# Mutating a minibinder against ribosomal silencing factor RsfS

The chosen site on ribosomal silencing factor RsfS, from Nitrospirales, posed a mixed chemical problem. Aliphatic and aromatic side chains lay among acidic ones, so a binder had to cover nonpolar surface without stranding charges away from water. All structures and outcomes here were computed, with no affinity measurements behind them.

Target sequence: MNPRSKALEAAQAAIETKARDIVIFEVGELTTIADYMVICSAQSHRQVQAVMRHVENRLKNLKTLPQSIEGTEAAVWILMDYGDIMVHIFTNDIREYYGLDSVWGDAPSQVFENEPSTMAAGRTMG

Starting binder sequence: EVREFRRKVLELFEKIRESHDSEELDEAEEEFQEVPEELEEEAKSPKPNTETITSILKELFHILIDYLPKVGPGFGEPFPELLKAVARFISKQ

The predicted pose of the binder on its target:
């Protein structure tokens, strides 16, 4: 599975577990450590772990395994390193505190909306 | 650029030590100085390996994420500044 497809599947898994502020940064022109970074937020450390498990399970069903996963015990910032993509799952306060998004702000990015639900989730479909 | 990165790291660890001092800080600081040296050594080798260089750069993120939960977010600006220094160093390489 190519790197872009891995990033999209990880973002979809994050959507399904109701993560918020889901962004894919195309960072391959800025750094060699990954082609894409998927960054998302959850409301609690329990939800951070749930997002991580769903991303892991979704990609595992597509025969894609992480090289490493860091930060699972405290679950305020989990890094899932797949080699060509990195998935960052933060609690909201920790994402704002460290400001990782600003580091890659010059990269092309794509924002993903939360699931369409009874909440105001933007447009219904494109 | 290694020299500038190491100078910034030392400055940030000095600020962190104003409120916290531990063997974990000594170990983390040592790792943040050793990793750039490993990068220079691989870059100077007869056949530099790009995958090895990439793995060395990734190690900086892994060290940060392993270290940060042990200290917590209570030390003000030095930890976000350390993340920014690491990310800028990685982006320049």

The 93-residue binder met the target through helix 3, helix 4 and the loop between them. Each mutant was made from, and compared with, the best design so far, called the incumbent.

## F61->Y and I65->M

Given F61->Y and I65->M, the model expected improved binding, and this mutant became the incumbent. On helix 3, F61 had rested against the target's I33. Tyrosine also reached M37, L79 and M86 and hydrogen-bonded to H88, plausibly because its hydroxyl suited a histidine amid nonpolar residues. Binder M65 kept the target's W77 and L79 and exchanged E70 for H88. Neither mutation could be credited separately here.

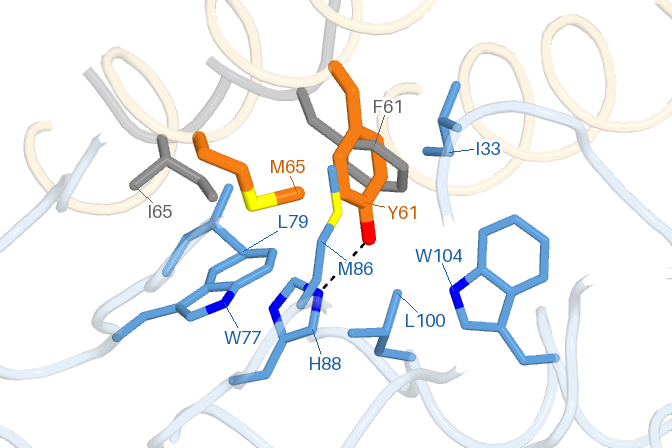
F61->Y and I65->M near target I33, W77, L79 and H88, with old side chains gray, new ones orange and target residues blue. Here and below, any dashes link polar atoms that lie close in one sampled model; some don't hold up in repeat predictions, and the text doesn't count them.

## P73->M and S91->R

Per the model, P73->M with S91->R probably boosted affinity, and both were carried forward. The loop methionine added the target's D93 to the proline's contacts with I94 and Y97. On helix 4, S91 had only grazed the target. Arginine lay along its L30 and W104, hydrogen-bonded to the V103 backbone and formed a salt bridge with D106. A long chain with a charged tip appeared to fit this spot, although the two contributions were not separated.

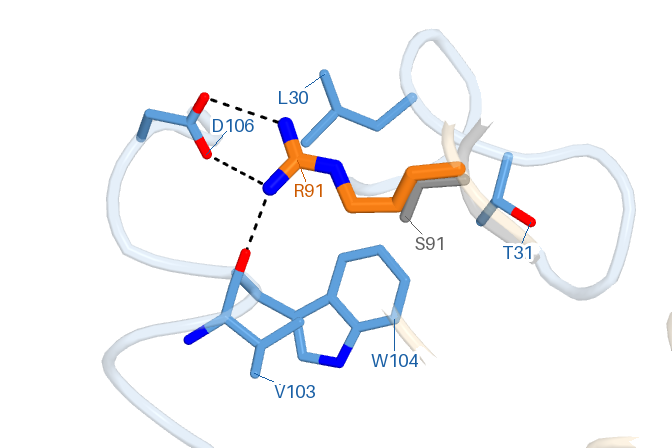
S91->R beside target L30, V103, W104 and D106.

## P69->N and G76->D

The mutant with P69->N and G76->D showed a predicted gain in affinity and became the incumbent. In helix 3, asparagine replaced the proline's contact with target W77 by a hydrogen bond to that residue's backbone. In the loop, D76 lost the glycine's backbone hydrogen bond to target Y97 and made no lasting contact. This exchange did not clearly explain the gain.

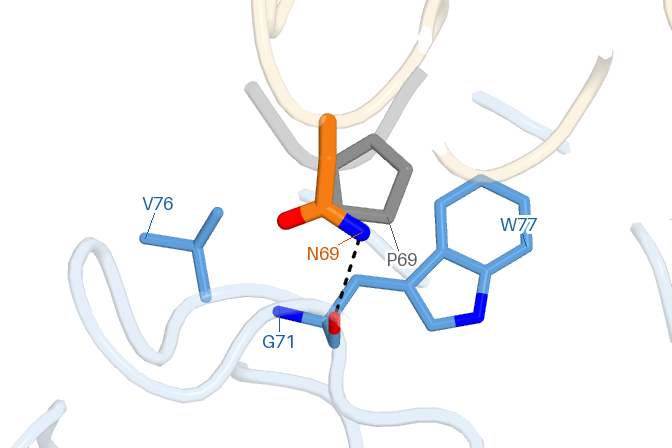
P69->N beside target G71, V76 and W77.

## L57->F and E77->I

With L57->F and E77->I, the model expected greatly diminished binding, and the incumbent stayed. Both positions had been peripheral, with L57 of helix 3 skimming the target's T32 and I33, and loop residue E77 skimming its Y97. The mutant could not be placed reliably, and those faint contacts did not explain why.

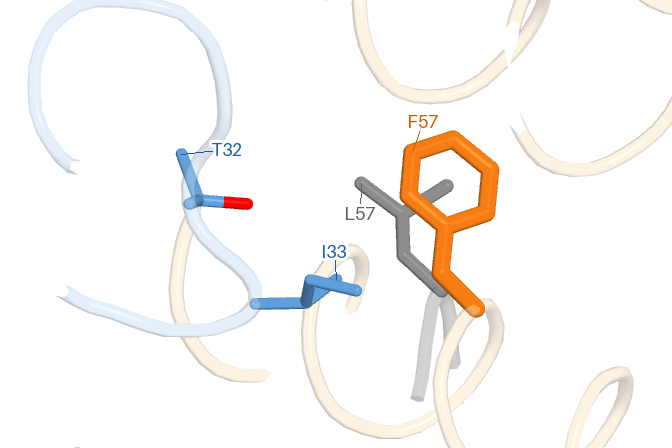
L57->F near target T32 and I33.

## M73->F and R91->Y

M73->F with R91->Y probably lowered affinity sharply, according to the model, and both were discarded. No dependable complex emerged. Tyrosine could not reproduce the arginine's salt bridge with target D106, but the rigid ring at binder position 73, beside target I94 and Y97, may also have mattered.

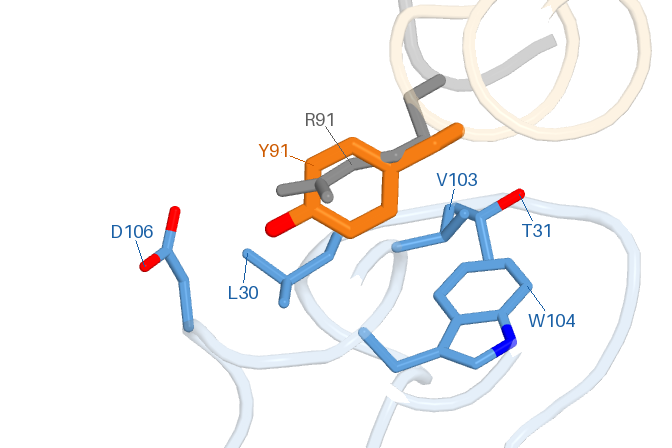
R91->Y near target L30, V103, W104 and D106.

## Y61->D and R91->H

The mutant carrying Y61->D and R91->H registered a large predicted loss and was set aside, its binding position uncertain. Aspartate presumably brought charge to the nonpolar patch around target I33 and L79. Histidine, short and mostly neutral, was a poor substitute for the arginine that had reached target D106.

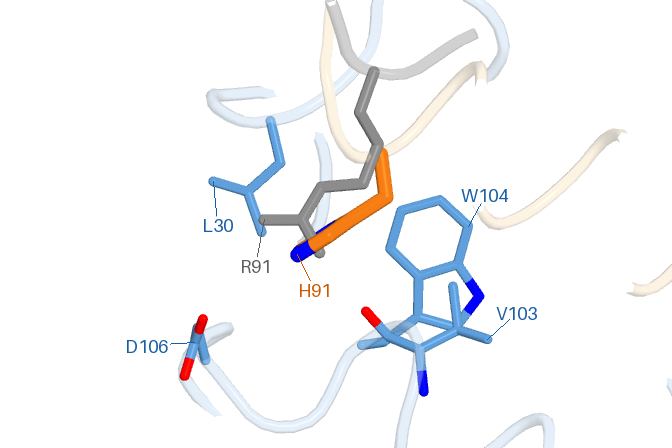
R91->H near target L30, V103, W104 and D106.

## Y61->M

Given Y61->M alone, expected binding was diminished, so tyrosine stayed. Methionine retained the target's I33 and M86 but lost M37, L79 and H88, including the hydrogen bond. Binder H62 also lost target D81, and binder N69 its bond to the W77 backbone. Hydrophobicity alone seemed insufficient without the ring and hydroxyl.

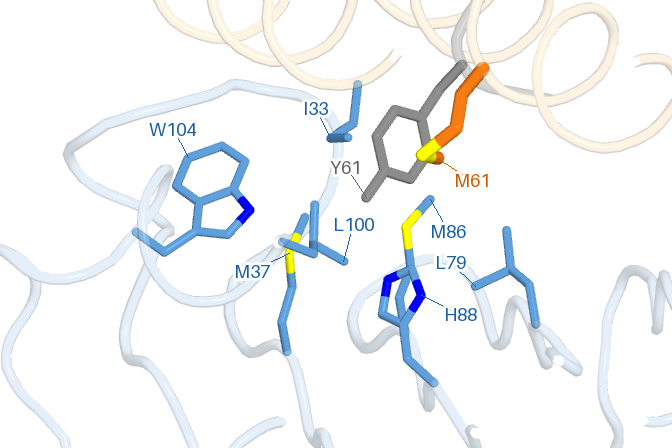
Y61->M among target I33, M37, L79, M86 and H88.

## M73->Y

Per the model, M73->Y probably lowered affinity, and methionine was retained. Tyrosine met the same target residues, I94 and Y97, while binder Y61 lost touch with target M37. The contacts explained little, although the result agreed with the phenylalanine mutant in suggesting that this loop position preferred flexibility to a ring.

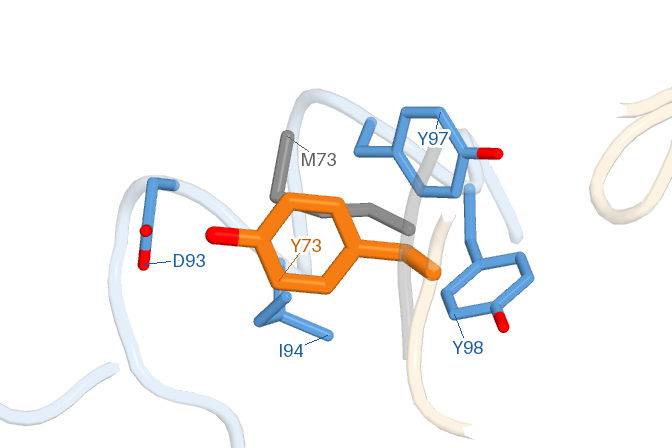
M73->Y beside target D93, I94, Y97 and Y98.

## N69->R

Mutant N69->R showed a large predicted loss in affinity and was rejected. Arginine kept the hydrogen bond to the target's W77 backbone, touched G71 and formed a salt bridge with E70, while binder G74 lost its backbone bond to target Y97. These contacts did not account for so large a drop, and an added salt bridge was evidently no guarantee of improvement.

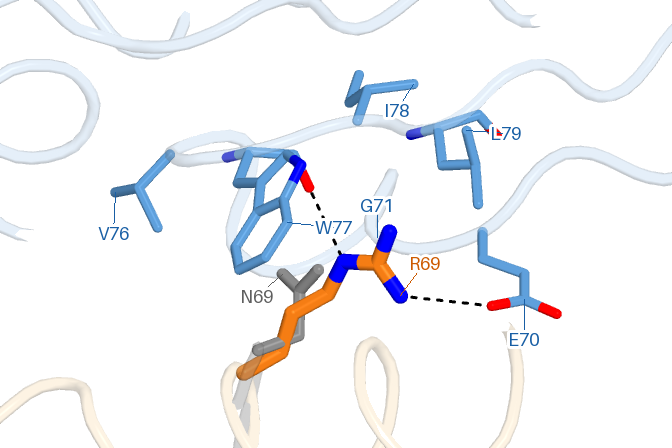
N69->R beside target E70, G71 and W77.

## K58->L and H62->N

Given K58->L and H62->N, the model expected much weaker binding and found no trustworthy arrangement, so the incumbent stood. On helix 3, K58 had formed a salt bridge with target D81 and a hydrogen bond to the G83 backbone. Binder H62 had hydrogen-bonded to target E70 and D81. Leucine offered no polar group and asparagine less reach, which likely left these acids poorly partnered.

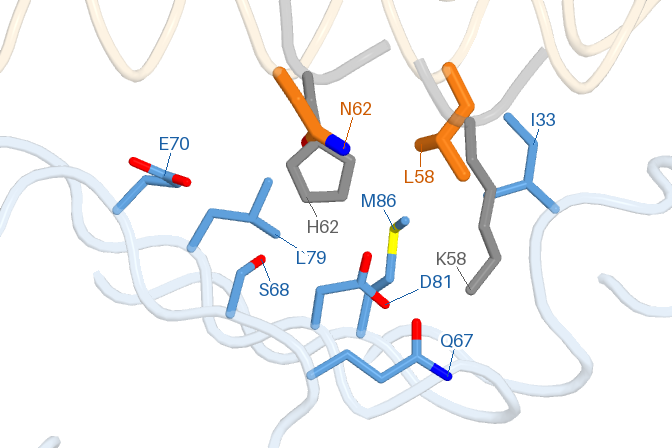
K58->L and H62->N near target I33, E70 and D81.

## F79->L and L83->S

In the model, F79->L with L83->S probably reduced affinity, and neither was kept. Both helix 4 residues still met the target's Y98, but L79 lost Y97, and S83 lost W77 and L100. Smaller side chains apparently covered this hydrophobic surface less well, despite contacts gained elsewhere.

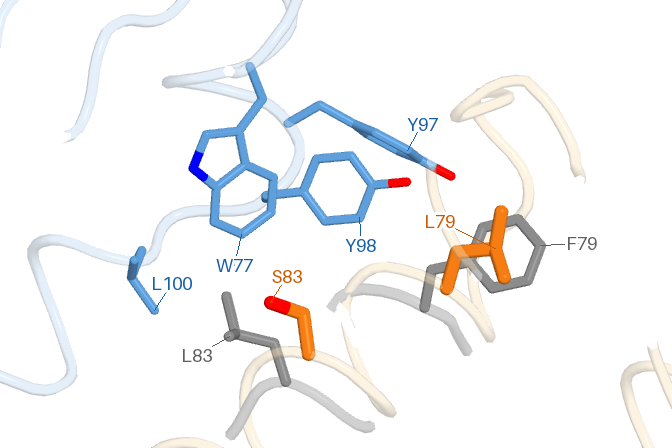
F79->L and L83->S facing target W77, Y97, Y98 and L100.

## F79->Y and P80->M

The mutant with F79->Y and P80->M gave a steep predicted loss and was dropped. Both original residues had sat against the target's Y97 and Y98. With no reliable complex to inspect, an ill-fitting hydroxyl and a reshaped helix 4 were both possible causes.

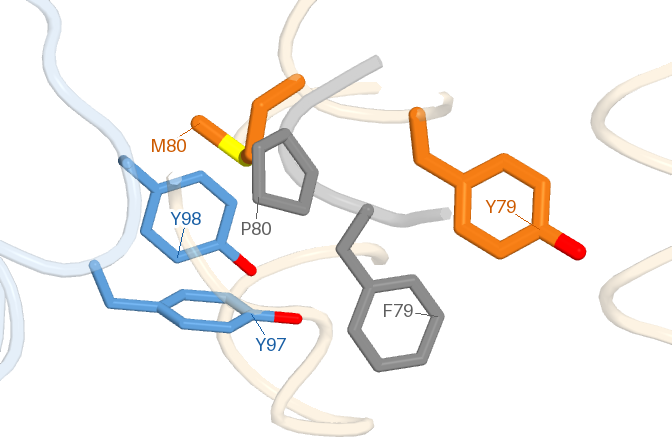
F79->Y and P80->M near target Y97 and Y98, with the mutant laid onto the incumbent's pose.

## Y61->E and I90->Y

With Y61->E and I90->Y, expected binding was greatly diminished and the placement uncertain, leaving the incumbent unchanged. Glutamate, like aspartate earlier, would have brought charge to the tyrosine's mostly nonpolar surroundings. On helix 4, I90 had touched the target's I33, where a larger ring may not have fitted.

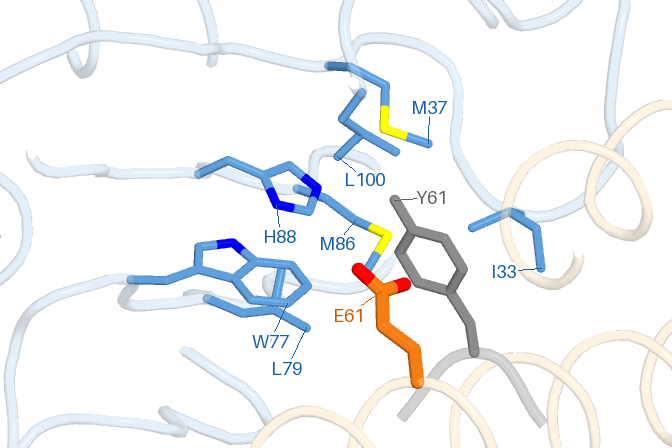
Y61->E among target I33, M37, L79, M86 and H88.

## P80->I and I90->Y

Per the model, P80->I with I90->Y probably cut affinity severely, and this mutant, lacking a credible pose, was discarded. It disturbed contacts with the target's Y97, Y98 and I33. Each position had now been changed in two heavily penalized mutants, but never alone, so neither could be singled out.

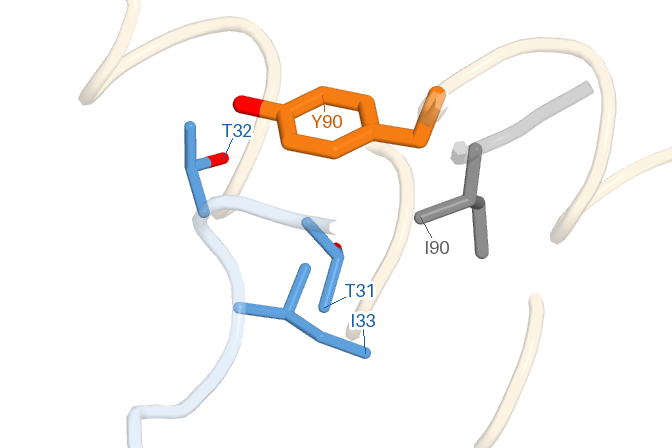
I90->Y near target T31, T32 and I33, with the mutant laid onto the incumbent's pose.

## M65->V

Mutant M65->V showed a predicted gain in affinity and became the incumbent. Valine touched the target's W77 and L79 just as methionine had, and binder D66 came near the like-charged target E70. The contacts did not explain the gain, though a compact side chain may have filled the space with less loss of flexibility.

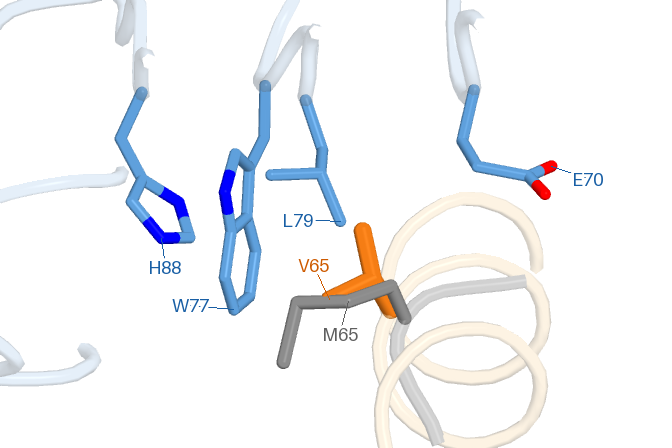
M65->V beside target E70, W77, L79 and H88.

## N69->I and A87->I

Given N69->I and A87->I, the model expected improved binding, and both were adopted. Binder I69 gave up the hydrogen bond to the target's W77 backbone but lay against E70, G71 and W77. On helix 4, I87 extended the alanine's contact with target V103 to W104. Added nonpolar coverage at either position could have been responsible.

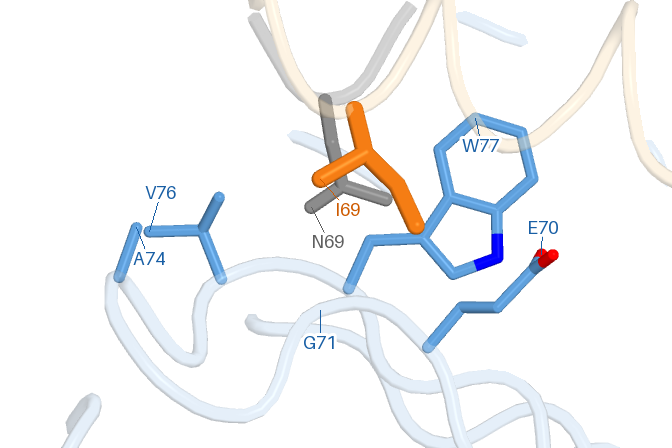
N69->I beside target E70, G71 and W77.

## E77->V and L83->K

The model indicated that E77->V with L83->K probably lowered affinity greatly, and the incumbent remained. No convincing complex was obtained. Binder L83 had nestled against target Y98 and L100, where burying a lysine would be costly, consistent with the earlier serine mutant. However, replacing binder E77 had also accompanied a large predicted loss before.

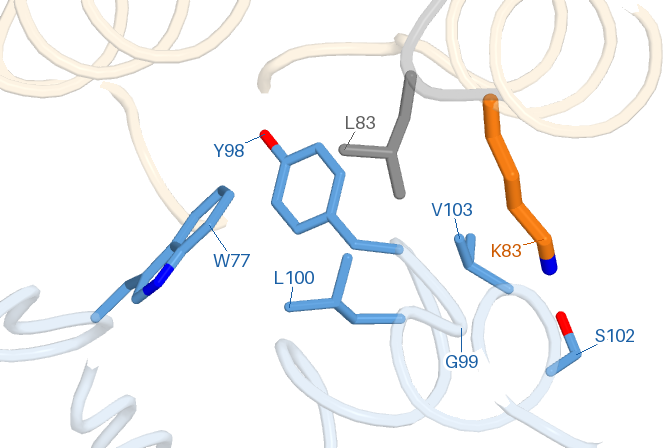
L83->K near target W77, Y98, L100 and V103.

## The resulting design

The best design carried F61->Y, I65->V, P69->I, P73->M, G76->D, A87->I and S91->R. It was predicted to bind far better than the start, with a confidently modelled interface.

Final binder sequence: EVREFRRKVLELFEKIRESHDSEELDEAEEEFQEVPEELEEEAKSPKPNTETITSILKELYHILVDYLIKVGMGFDEPFPELLKAVIRFIRKQ

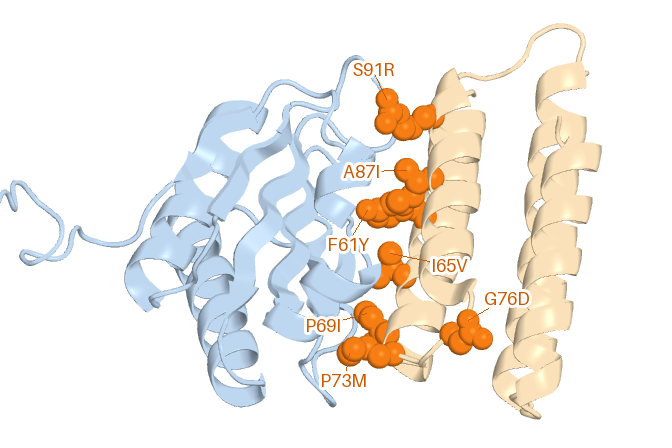
The final complex, with the target pale blue, the binder pale orange and side chains that differ from the start as orange spheres.

## What the predictions favored

On helix 3, the predictions favored tyrosine at binder position 61, covering target I33, M37, L79 and M86 while hydrogen-bonding to H88, and a compact valine at 65 against W77 and L79. Binder K58 and H62 supplied polar partners for target D81 and E70. Isoleucine served at 69, and flexible methionine at 73 in the loop.

On helix 4, the favored design kept F79, P80 and L83 against the target's Y97, Y98 and L100. It placed isoleucines at 87 and 90, facing target V103, W104 and I33, and arginine at 91 to reach D106.

Single mutations argued against methionine at 61, arginine at 69 and tyrosine at 73. Paired mutations, with less certain attribution, argued against acids at 61, polar residues at 83, rings at 90 or 91, and replacing binder L57, K58, H62, E77, F79 or P80.